The target is prefoldin subunit 6 from an unclassified Amoebophrya.

Target sequence: MVASSGNARGGGPVSQPSPEVTALATEFRELQKQLQTNYDSRMKLLTQQEENQTVAKEFAILEQDGVVYKLIGPVLVRQNLEDAKGNVDKRLNYIKEELDRADKVIVELEKDLEGKKVKLTDLMSAGGAAAPATQPAK

Starting binder sequence: MSSFKLSGKDIVLVNIPFGDDIDFYLIISEKATIDELKEFLEEVSALEKKHNSKVYRPIKRLLKELIEKKEKEQ

None of these binders was made or assayed, so every structure and every effect on binding described here is a computed prediction.

Round 1 introduced Y25D and L66E into the starting binder, a pair expected to hurt binding badly. Y25, on the binder's third strand, had rested against target F59, V68 and K70, while L66, in its second helix, only grazed target Y69. The variant could not be placed reliably on the target. Trading an aromatic ring for a short, charged side chain beside hydrophobic residues was the likelier cause, though the mutations were not tested separately. The starting design remained the parent sequence.

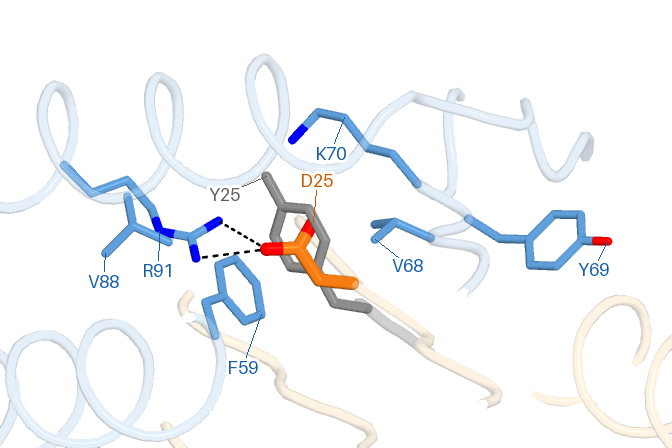
Y25D near target F59, V68 and K70, with the old side chain gray, the new one orange and target residues blue. Each close-up shows one of several predicted models, with close polar atoms joined by dashes; the text follows the consensus of the predictions, so the two can differ.

In round 2, L26F, I27V and E30L were expected to hurt severely and were discarded. Binder L26 had formed a backbone hydrogen bond with target Y69, part of a strand pairing between the proteins. Its neighbor I27 had touched target F59, L62 and V68, and the loop residue E30 had bonded to the backbone of target D65. No dependable binding geometry emerged. Backbone bonds need no particular side chain, so altered side-chain fit along the paired strand may have been responsible.

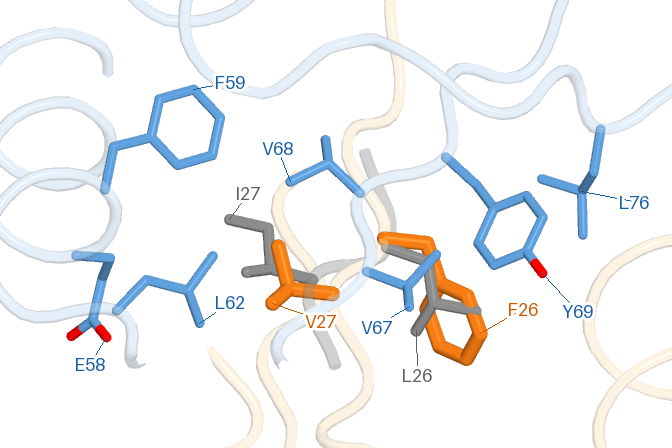
I27V and L26F beside target F59, L62, V68 and Y69.

A large loss was also expected from round 3, which combined K5E, E30M and K31F. K5, on the binder's first strand, had formed a salt bridge with target E58, and the loop residue K31 another with target D65, next to E30's backbone bond. The new complex was too uncertain to inspect, but the mutations removed both positive charges and put an acid where it could repel target E58. The parent sequence stayed unchanged.

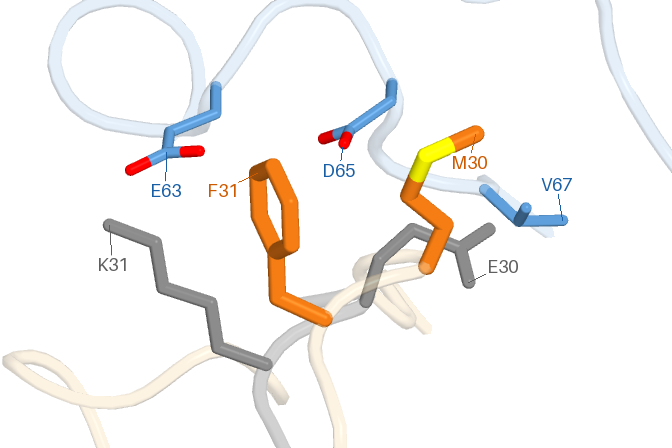
E30M and K31F near target E63, D65 and V67.

Round 4 tried S3D, I28Y and P58R, which were expected to hurt and were dropped. Binder S3 had hydrogen-bonded to target E51, I28 had paired with the backbone of target V67 while touching Y69, and P58, in the second helix, had sat against target L71 and P74. Again the binder's placement was unreliable. An aspartate facing a glutamate could have been unfavorable, as could two much larger side chains in close quarters.

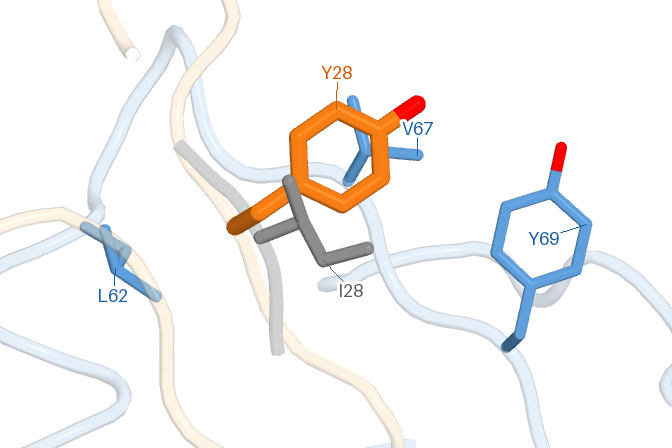
I28Y next to target L62, V67 and Y69.

F18W, I28V and I59V, in round 5, were expected to help. In a binder loop, F18 had lain against R91 and Y94 of a target helix, and the larger tryptophan also reached I95. The two valines preserved their predecessors' contacts, V28 with target V67 and Y69, and V59, in the second helix, with target L76. Binder L26 also gained side-chain contact with target Y69 and L76. The wider ring and the closer fit at the strand were both plausible contributors. This variant became the parent sequence.

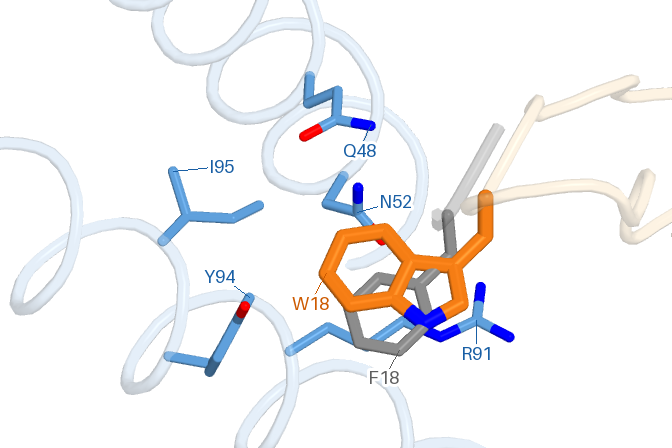
F18W beside target R91, Y94 and I95.

Round 6 brought I16K, V28T and R61S, and the combination was expected to hurt. The binder's loop residue I16 had touched target V55, whereas lysine lay against target R91, bringing two positive charges together. T28 kept the valine's contacts, and S61 gave up only a marginal helix contact with target P74. Binder W18 lost target Y94 and I27 lost target V68, although E30 gained a salt bridge with target R78. Replacing a hydrophobic contact with charge repulsion seemed the best explanation, and the mutations were not kept.

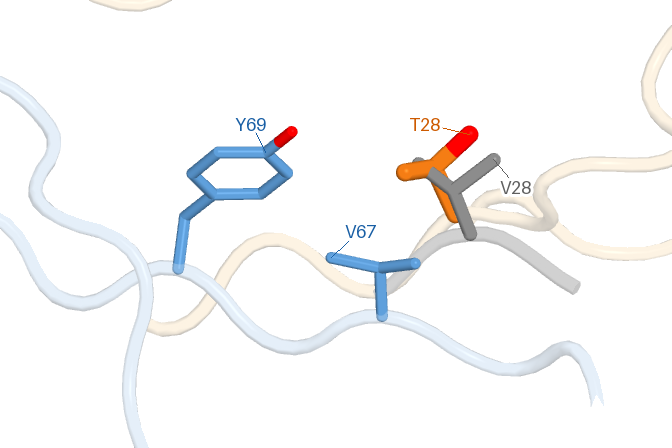
V28T alongside target V67 and Y69.

The pair in round 7, Y25W and L62V, was expected to help. Tryptophan retained the tyrosine's contacts with target F59, V68 and K70 and extended to A84, suggesting that this largely hydrophobic site had room for a bigger ring. In the binder's second helix, V62 still met target Y69 and L76. Elsewhere, binder I16 gained target E51 and N52 and I27 gained target E58, while V28 lost target Y69. Both mutations entered the parent sequence.

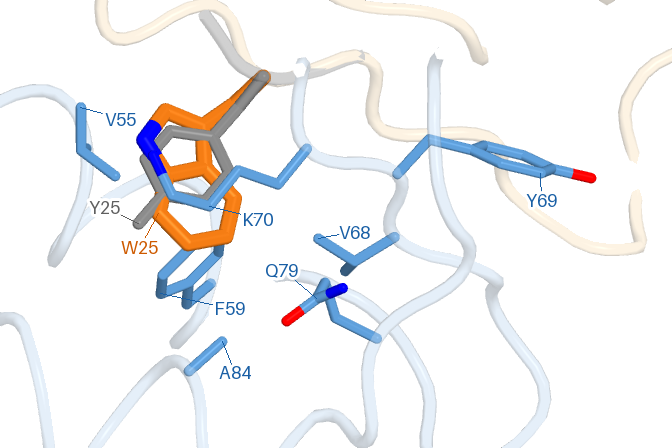
Y25W among target F59, V68, K70 and A84.

Round 8 made W18D, W25M and V59W, which were expected to hurt greatly and were rejected. Binder W18 had covered target Q48, R91, Y94 and I95, W25 had occupied the site by target F59, and V59 had touched target L76. With no trustworthy complex, the cause could only be inferred: two broad rings had been removed, and another had been added where a small side chain already fitted.

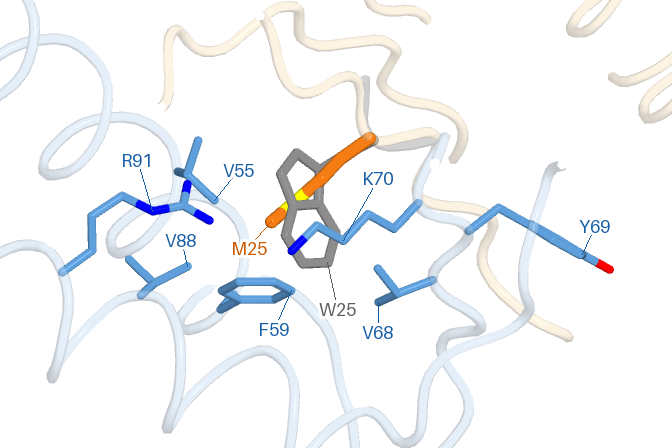
W25M near target F59, V68 and K70.

In round 9, F24L, K31Y and P58H were together expected to help. On the binder's third strand, L24 kept both the backbone bond and the side-chain contact with target L71. K31 had by then only brushed target E63, and tyrosine settled against it. Binder P58 had touched target L71, P74 and V75, whereas histidine touched V75 and L76 and hydrogen-bonded to the L76 backbone. Binder I22 gained target L71 and E30 gained target E63, while I27 lost target V68. No single mutation could be credited, and all three joined the parent sequence.

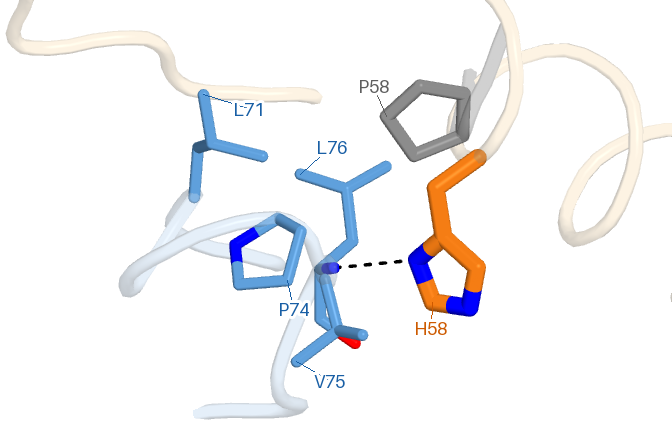
P58H beside target L71, P74, V75 and L76.

Round 10 combined S2E, N52G and H58P, and was expected to leave binding about the same. Binder loop positions 2 and 52 had no lasting target contact before or after. The restored proline gave up the hydrogen bond to target L76 but returned to L71 and P74, which may have compensated. The parent sequence was retained.

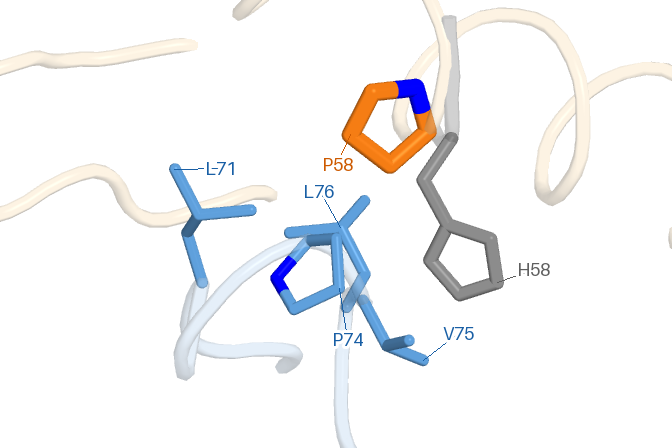
H58P against target L71, P74, V75 and L76.

Little change was likewise expected from E36D and H58P in round 11. Position 36, in the binder's first helix, stayed clear of the target, and proline made the same exchange of contacts as before. Two neutral results with different companion mutations suggested that histidine's hydrogen bond was dispensable and probably did not explain the gain in round 9. The parent sequence kept H58.

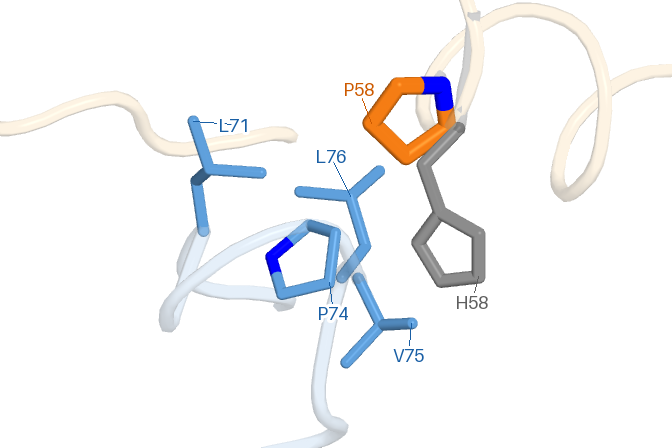
H58P with target L71, P74, V75 and L76.

L26F, V28S and L66K, in round 12, were expected to hurt substantially and were set aside. Binder L26 had fitted against target Y69 and L76, V28 against target V67, and L66 had just reached target Y69. The variant found no credible position on the target. Phenylalanine at 26 had now appeared in two heavy losses, consistent with crowding, although serine and lysine also stripped hydrophobic surface from the same region.

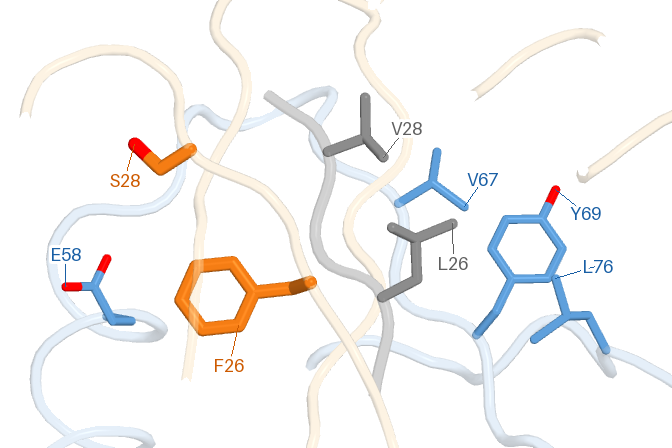
L26F and V28S near target V67, Y69 and L76.

Round 13 shrank three binder side chains with I16V, W18F and W25F, a set expected to hurt. V16 still touched target E51, N52 and V55, but F18 lost target Q48, and F25 lost target V68 and A84 while picking up V55. Binder P17 made new contacts, whereas K5, I22 and E30 each lost one. The smaller rings probably covered their sites less fully, so the parent sequence kept both tryptophans and I16.

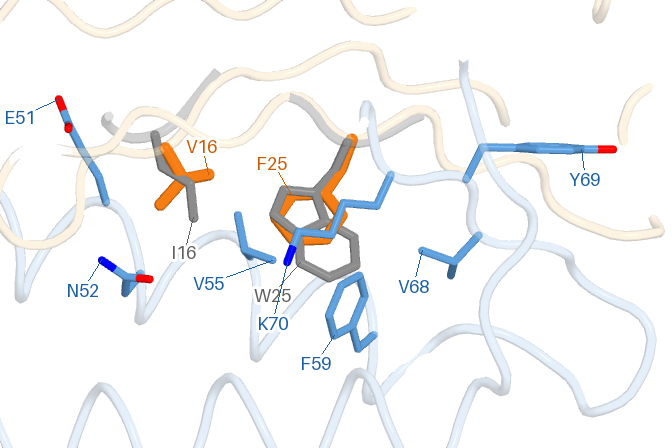
W25F and I16V among target N52, V55, F59, V68 and K70.

From W25R, E30Y and L66I in round 14, a steep loss was expected. Binder E30 had bonded through its backbone to target E63, despite lying near the like charges of E63 and D65, and L66 had hardly engaged the target. The resulting complex could not be modelled with confidence. Any relief from removing the acid was perhaps outweighed by putting a charged arginine in W25's site beside target F59 and V68. None was carried forward.

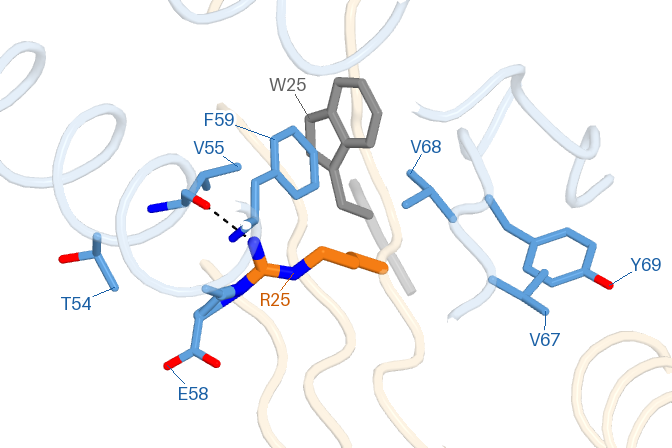
W25R near target V55, F59 and V68.

Round 15 paired L26K with V59F, and these too were expected to hurt badly. Both original binder side chains had touched target L76, with L26 also meeting target Y69. No reliable arrangement was found. Lysine would bring charge into this hydrophobic cluster and phenylalanine could overfill it, echoing the tryptophan tried at binder position 59. The parent sequence stood.

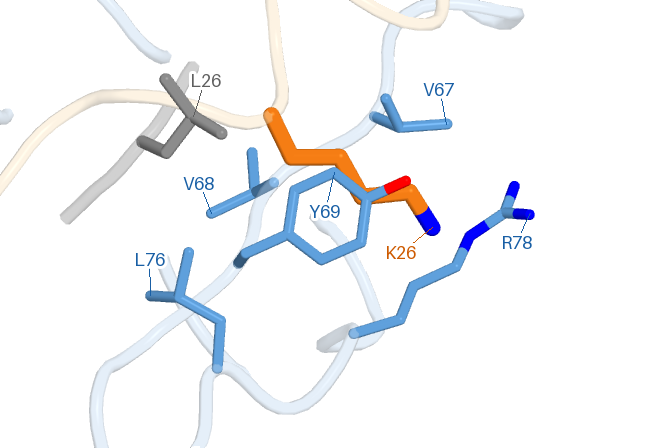
L26K, laid onto the earlier design's pose, near target Y69 and L76.

In round 16, P17F, W18Y and V62I were expected to hurt markedly. Binder loop position 17 made only glancing contact before and after, and I62 kept target Y69 and L76. Y18, however, touched only target Q48, losing R91, Y94 and I95. Binder I16 also lost target V55 and E30 its bond to target E63, although W25 gained target V55 and V88. Removing the proline may have reshaped the loop and drawn the ring away from its site. The variant was discarded.

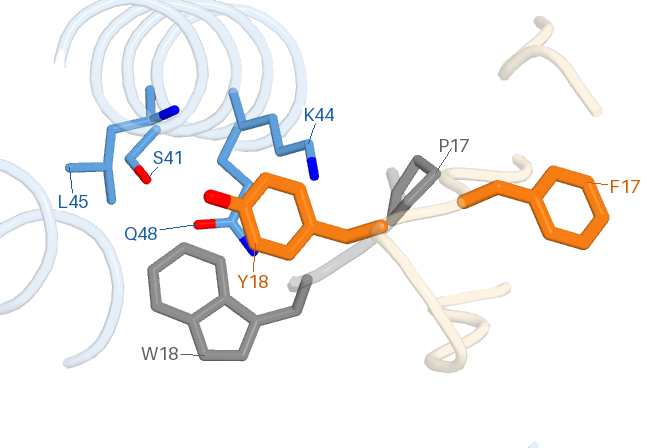
W18Y and P17F, with the old binder laid onto the new pose, near target K44, L45 and Q48.

The best design overall was the parent sequence from round 9, carrying F18W, F24L, Y25W, I28V, K31Y, P58H, I59V and L62V. It was predicted to bind far better than the start, with a confidently modelled interface.

Final binder sequence: MSSFKLSGKDIVLVNIPWGDDIDLWLIVSEYATIDELKEFLEEVSALEKKHNSKVYRHVKRVLKELIEKKEKEQ

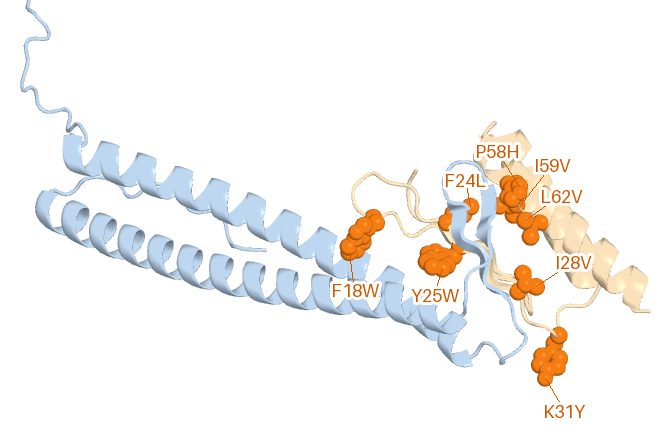
The whole final complex, with the target pale blue, the binder pale orange and side chains that differ from the start as orange spheres.

The predictions favored a binder whose positions 24, 26 and 28 paired by their backbones with target L71, Y69 and V67. Around that strand, they favored tryptophan at binder 25, against target F59, V68, K70 and A84, and at 18, against target Q48, R91, Y94 and I95. Aliphatic side chains suited binder 26, 59 and 62 around target L76 and Y69, as well as 16 by target V55, 27 by target F59 and 28 by target V67. Binder 58 accepted histidine or proline. At the edges, the best design kept binder S3 bonded to target E51, K5 paired with target E58, D23 paired with target K70 and R91, and Y31 against target E63.

Because mutations always came in groups, the warnings were inferences. The predictions disfavored variants with charged or smaller replacements for either tryptophan, aromatic bulk at binder 26 or 59, lysine at 16 or 26, or acids at 3 and 5 facing the target's glutamates.